Substitutions in a Minibinder for Vibrio Iron-Regulated Protein A

A phenylalanine on one helix of Iron-regulated protein A, from Vibrio, marked the site studied here. Around it lay a mostly helical surface of leucines and other hydrophobic residues, bordered by charged side chains. All structures and outcomes below came from comparing computed models, and none was measured.

Target sequence: MSNLKENLVAMQALYLADGSGLDFILRDKGQEALADDIAQQFEDTLETWPQESSLFDMLQTKAGYRTALAQFNKLEQLKYLIGEEAAIKLGVVIGFNATDGD

Starting binder sequence: SPLEQIEKLAEKLEEAAIEFVKIVLKILKALNPPKPDPPDPDDDDPTSSFYKVFKKWMKKVMEDLPDDPDPEEEEEE

In silico complex, binder last:
Amino acid sequence: MSNLKENLVAMQALYLADGSGLDFILRDKGQEALADDIAQQFEDTLETWPQESSLFDMLQTKAGYRTALAQFNKLEQLKYLIGEEAAIKLGVVIGFNATDGD
Amino acid sequence: SPLEQIEKLAEKLEEAAIEFVKIVLKILKALNPPKPDPPDPDDDDPTSSFYKVFKKWMKKVMEDLPDDPDPEEEEEE
């Protein structure tokens, strides 16, 4: 769990890197709403990031399972916003949607 | 380039999501030696299938637990 959190913090830092990160690029290309959504999703995901011991306790109750699923859904949302929405919106703005970025 | 930054972040996030799933599955094995078998990952898209299988698996294991009271935030003082 802690190694994953460190990786997410590093990804957040790369995203937010002043003048060179994807956050700047999105805003420069008029995609401020998406840039805000990605920044918020990083914050939300890191804020609720569980310790492994907490995850162990969570996975003993129905409510804890729901919380663990919600945490995974936050990771999926990050992947979607960056890997799909940013790719589509910047692909449309910079060039065109001719390439399926699969 | 912007596309390279998207690809780099997306790959790192994919790896993080897979690793999160692996950690959860490891804990589940330790807590509750498997009653149900994991579902087959036999869909067309292996990454999407893997996440769907994980979520279905988690819900199935959750349903086997005794009912617990919902965590009620609305009843806080």

The 77-residue minibinder approached the target with two helices and a trailing loop. Its first helix ran along the site, and both helices touched the target's phenylalanine, F72. Each candidate was made from, and compared with, the current lead, which was initially the starting design. Every substitution refers to the binder.

1. Note: A16G/M58N was expected to weaken the complex with the target greatly. No reliable binding arrangement emerged. Binder M58 had rested against target L59, Y65 and L69, while A16 had grazed target L4, M11 and L75. Asparagine is a short, polar replacement for methionine, and glycine tends to destabilize helices, so either substitution could have been responsible.

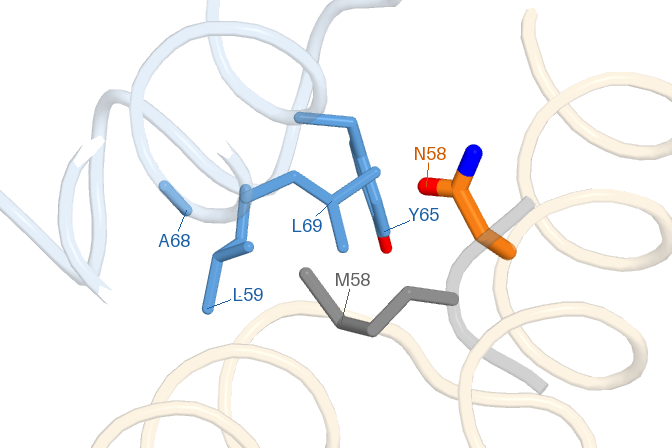
M58N beside target L59, Y65, A68 and L69, with the candidate overlaid on the earlier pose; the old side chain is gray, the new one orange and the target residues blue. Here and below, any dashes link polar atoms that lie close in one sampled model; the description keeps to bonds found in a majority of the models.

2. Our calculations indicated that L13V/A17D strongly disfavored complex formation. Again, the binder could not be placed with confidence. Its L13 had lain against target M11, L78, K79 and I82, and A17 had sat near target F72, L75 and K79. Valine probably lacked leucine's reach, while aspartate would have brought a charge close to hydrophobic side chains.

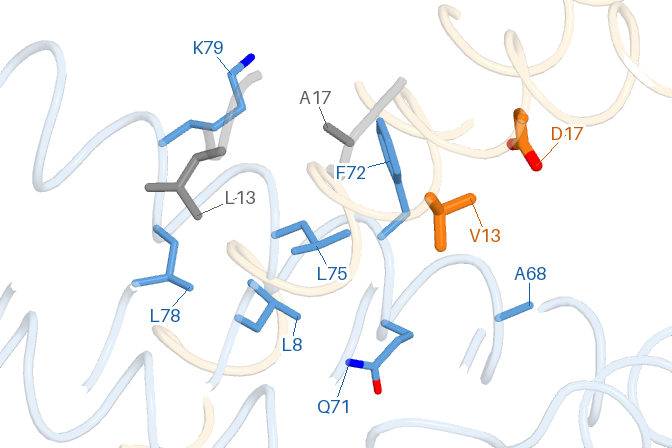
L13V/A17D overlaid on the earlier pose, with target L8, A68, Q71, F72, L75, L78 and K79.

3. A10Q/F54Y seemed to diminish predicted affinity. Where alanine had made only glancing contact, binder Q10 met target K79 and G83 and hydrogen-bonded to the K79 backbone. Binder Y54 retained target F72 and added L69. However, binder E14 stopped packing against target K79, and binder K55 left target L69. The new contacts may have come at their neighbors' expense.

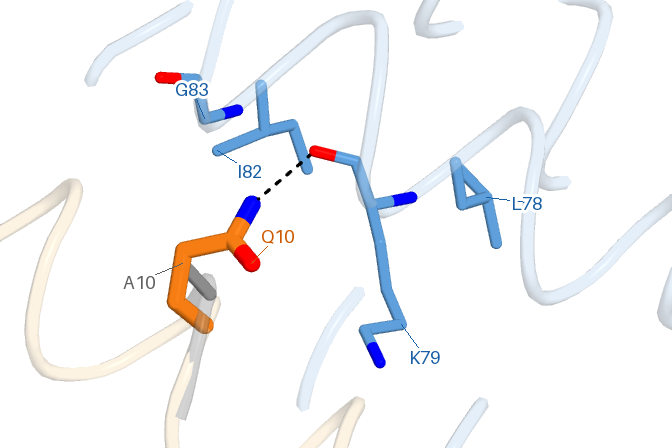
A10Q beside target L78, K79, I82 and G83.

4. According to the structural model, Q5R decreased binding to the target. Binder Q5 had hydrogen-bonded to the backbone of target S20 and L22 and lain against G21, whereas arginine merely brushed S20. Glutamine's amide can both donate and accept hydrogen bonds, and it probably fitted this exposed backbone better than a longer, charged side chain.

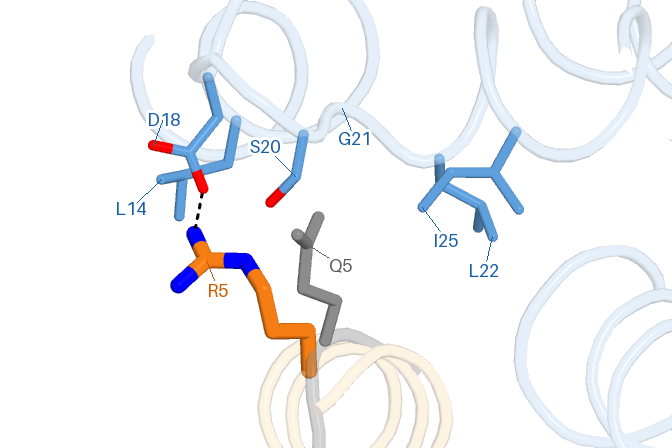
Q5R with target L14, D18, S20, G21, L22 and I25.

5. Note: A17M/Y51S was expected to strengthen the complex. Binder M17 settled against target F72, L75, E76 and K79, a patch that alanine had scarcely reached. Binder S51 kept contact with target F72 and formed a hydrogen bond to E76. Flexible, nonpolar methionine plausibly filled vacant space, although its contribution was not separated from serine's. This candidate became the current lead.

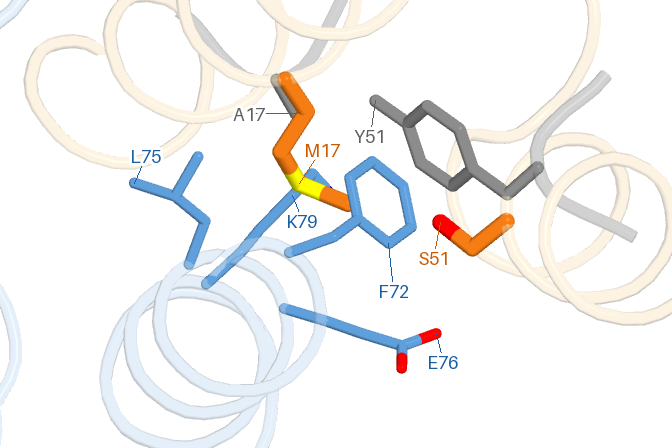
A17M/Y51S beside target F72, L75, E76 and K79.

6. Our calculations indicated that L13Y/D68L strongly disfavored complex formation. The binder adopted a different pose. Instead of leucine's partners, target M11, L78 and K79, Y13 met target M1, L4, W49, Q71, F72 and L75, largely the pocket that binder F20 had occupied. Binder L68 had no stable contact, whereas D68 had hydrogen-bonded to the backbone of target K62 and A63. Tyrosine may have been too bulky for the original position, and the loop may have lost an anchor.

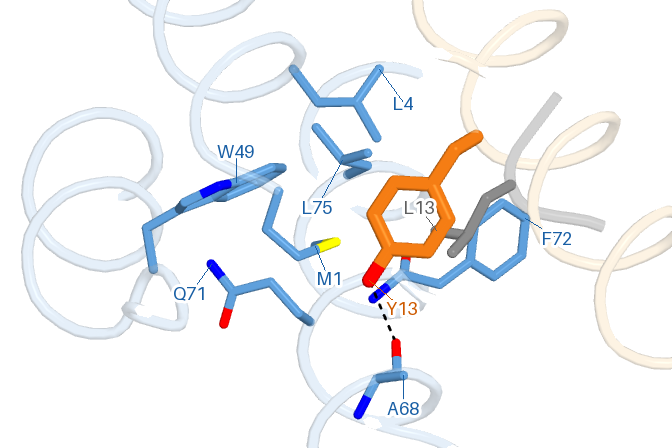
L13Y with target M1, L4, W49, A68, Q71, F72 and L75, the earlier binder being overlaid on the candidate's pose.

7. A16I/M62I seemed to enhance predicted affinity. Binder A16 had packed against target L4 alone, but isoleucine also reached N7, L8 and L75. Binder I62 preserved methionine's contacts with target K62 and Y65 and added R66 and L69. Both branched side chains appeared to improve hydrophobic packing, and neither could be credited individually. Both were carried forward in the current lead.

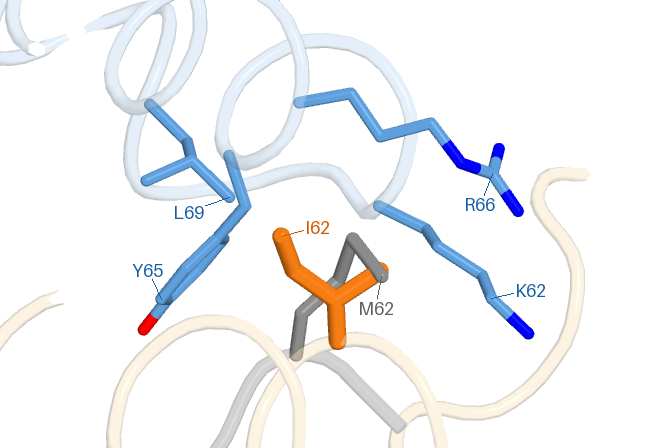
M62I beside target K62, Y65, R66 and L69.

8. According to the structural model, I6M/L65R decreased binding. Binder M6 retained target L22, A86 and A87 but exchanged I82 for L90. Binder R65 kept leucine's contacts and added target T61 and a hydrogen bond to the Q60 backbone. These changes did not readily explain the decline, though placing arginine beside target K62 may have introduced charge repulsion.

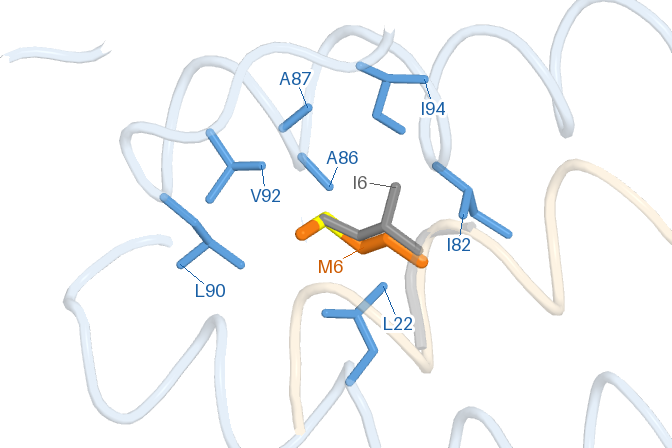
I6M among target L22, I82, A86, A87, L90, V92 and I94.

9. Note: V21W/L28W was expected to weaken the complex. Binder V21 had touched target F72, but W21 found no lasting partner. Binder L28 had fitted against target L59 and Y65, whereas W28 only skimmed Y65. Binder V24 also lost target L55, and binder I62 lost target L69. The large, rigid rings probably could not fit where the smaller aliphatic groups had.

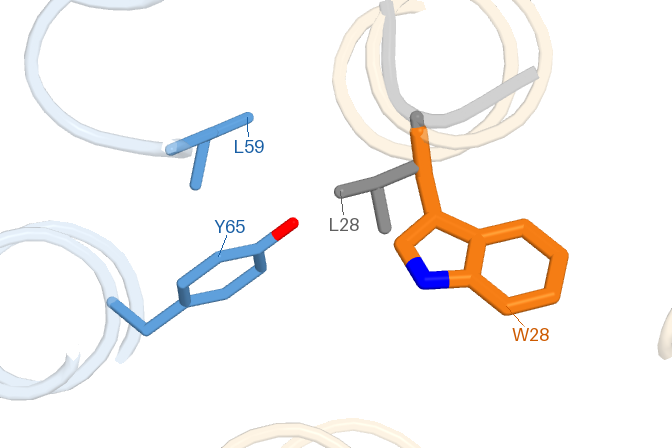
L28W beside target L59 and Y65.

10. Our calculations indicated that S51F favored complex formation. Serine and phenylalanine both contacted target F72, so the binder gained no new partner here. It even lost the salt bridge from its E14 to target K79 and the contact from its K55 to target L69. A plausible explanation was that an aromatic ring covered F72 more fully than serine could. S51F joined the current lead.

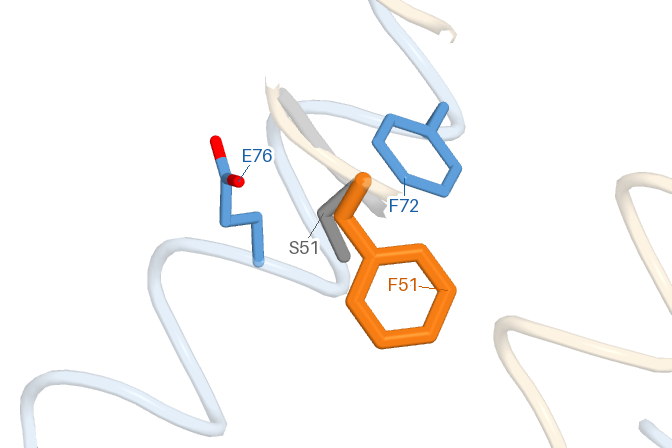
S51F beside target F72 and E76.

11. D45E seemed to leave predicted affinity essentially intact. Neither acidic residue made sustained contact with the target from this position in the binder's loop. Lengthening the side chain while preserving its charge presumably changed little at the interface, and the substitution was not retained.

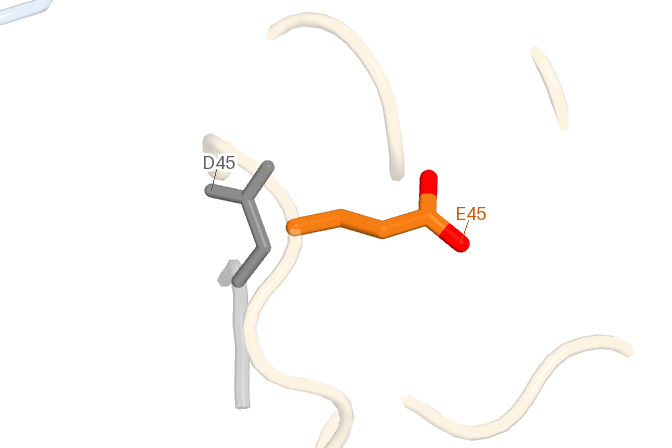
D45E, with no target residue near enough to be drawn.

12. According to the structural model, D45E/S48E left binding about the same. Binder E45 again stayed clear of the target, while E48 formed a salt bridge with target K79 that serine had lacked. Ion pairs exposed to water often contribute little, especially from a flexible loop, which may explain the outcome. The current lead was kept.

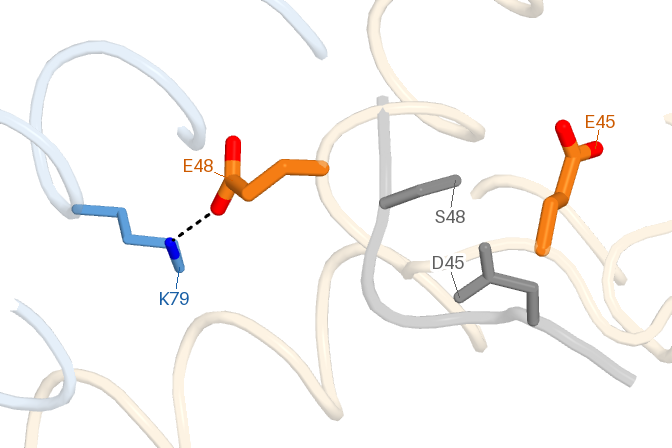
D45E/S48E with target K79, the earlier binder being overlaid on the candidate's pose.

13. Note: A10I/V61Q was expected to weaken the complex. Binder I10 pressed against target K79, I82 and G83, which alanine had only grazed, and Q61 still met target Y65. Binder Q5, however, lost its hydrogen bonds to the backbone of target S20 and L22. Extra bulk at position 10 may have shifted the helix, consistent with the decline in candidate 3, but neither candidate isolated that position.

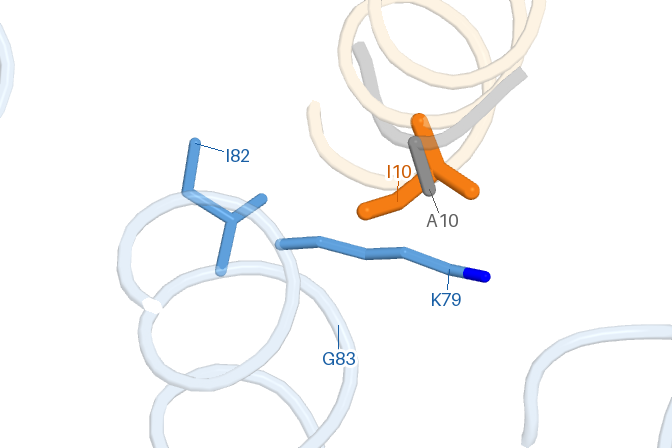
A10I beside target K79, I82 and G83.

14. Our calculations indicated that F20T/V24G strongly disfavored complex formation. The model gave no dependable placement of the binder. Its F20 had filled a pocket lined by target M1, W49, Q71, F72 and L75, and V24 had covered target L55 and L59. Shrinking both probably hollowed out the hydrophobic center of the interface, and glycine may also have loosened the helix.

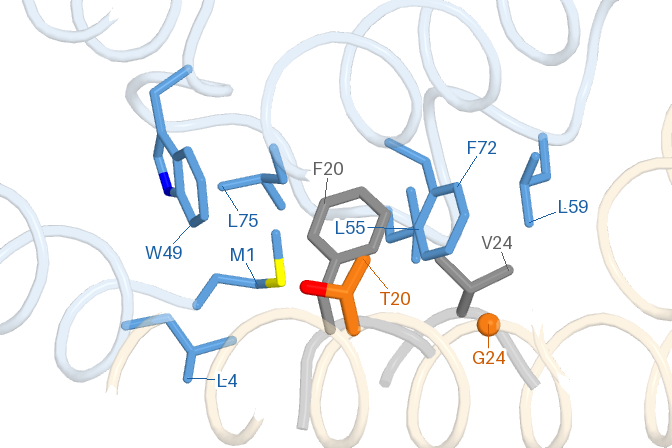
F20T/V24G with target M1, L4, W49, L55, L59, F72 and L75.

15. F20Q/I23L seemed to diminish predicted affinity greatly. Binder Q20 made only faint contact with the pocket that phenylalanine had filled. Binder L23 gave up isoleucine's contact with target M1 and just brushed L4 and L55. Farther along the helix, binder L28 and L31 both lost target L59. Together with candidate 14, this suggested that the pocket suited a large nonpolar side chain, although F20 was never replaced alone.

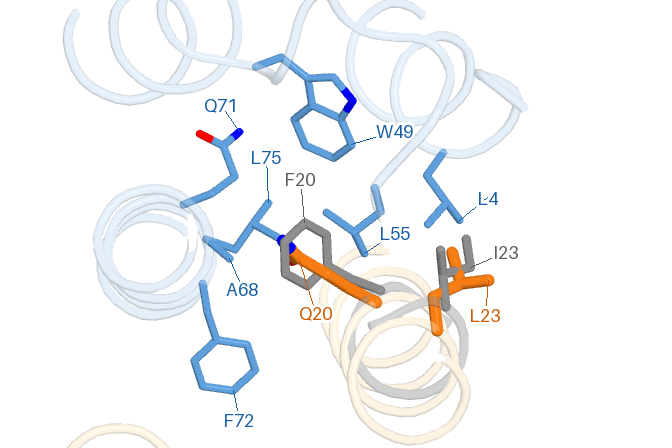
F20Q/I23L with target L4, W49, L55, A68, Q71, F72 and L75.

16. According to the structural model, P38L decreased binding. Neither proline nor leucine at this position in the binder's loop touched the target consistently, so the contacts offered no explanation. Proline restricts backbone motion, and its removal may have altered the loop between the helices.

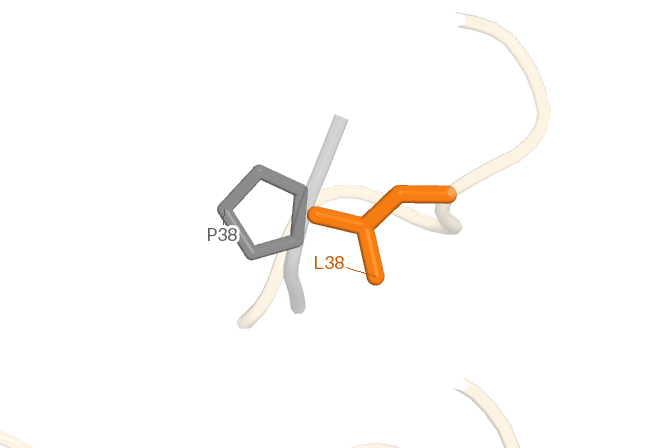
P38L, with the earlier binder overlaid on the candidate's pose and no target residue near enough to be drawn.

17. Note: E14D/L65N was expected to weaken the complex greatly. Binder D14 kept contact with target K79 and gained a salt bridge to it. Binder N65, however, lost leucine's packing against target Y65 and its backbone hydrogen bond to target K62. Binder I62 and D67 also let go of target K62, and binder I16 left target L4. The trailing loop appeared to have loosened, although E14D could have shared responsibility.

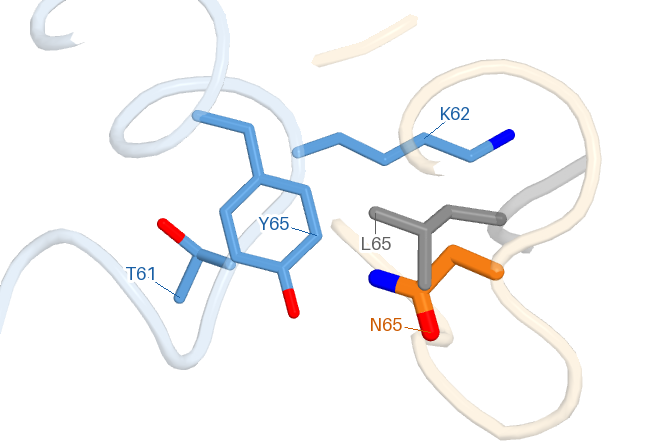
L65N beside target T61, K62 and Y65.

Candidate 10 was therefore the best design overall, and it was predicted to bind far better than the starting design, with a confidently modelled interface. Its net substitutions were A16I/A17M/Y51F/M62I, with position 51 having passed through serine.

Final binder sequence: SPLEQIEKLAEKLEEIMIEFVKIVLKILKALNPPKPDPPDPDDDDPTSSFFKVFKKWMKKVIEDLPDDPDPEEEEEE

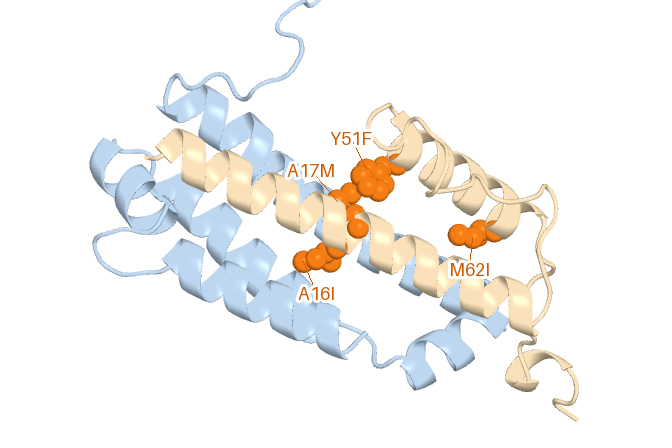
The whole final complex, with the target pale blue, the binder pale orange and the side chains that differ from the start shown as orange spheres.

For this target, the predictions favored a continuous hydrophobic face of well-fitted side chains. On the binder's first helix, F20 filled the pocket beside target W49 and F72, flanked by L13, I16 and M17, which covered target L8, M11, L75 and L78. Aliphatic residues at binder positions 24, 27, 28 and 31 continued the face over target L55, F56 and L59. On the second helix, binder F51 and F54 lay against target F72, while binder M58 and I62 covered target Y65 and L69, with binder L65 adjoining them from the loop. At the ends, the models favored polar groups able to reach the target's backbone: binder Q5 for target S20 and L22, and binder D68 for target K62 and A63.

The predictions disfavored small or polar replacements within this face, bulky aromatics at binder positions 13, 21 and 28, and larger residues at position 10, although this evidence came from paired substitutions. They also disfavored replacing binder Q5 with arginine or binder P38 with leucine. Added salt bridges to target K79 brought no evident gain on their own, and the modelled improvements came with fuller nonpolar packing that left the existing anchors in place.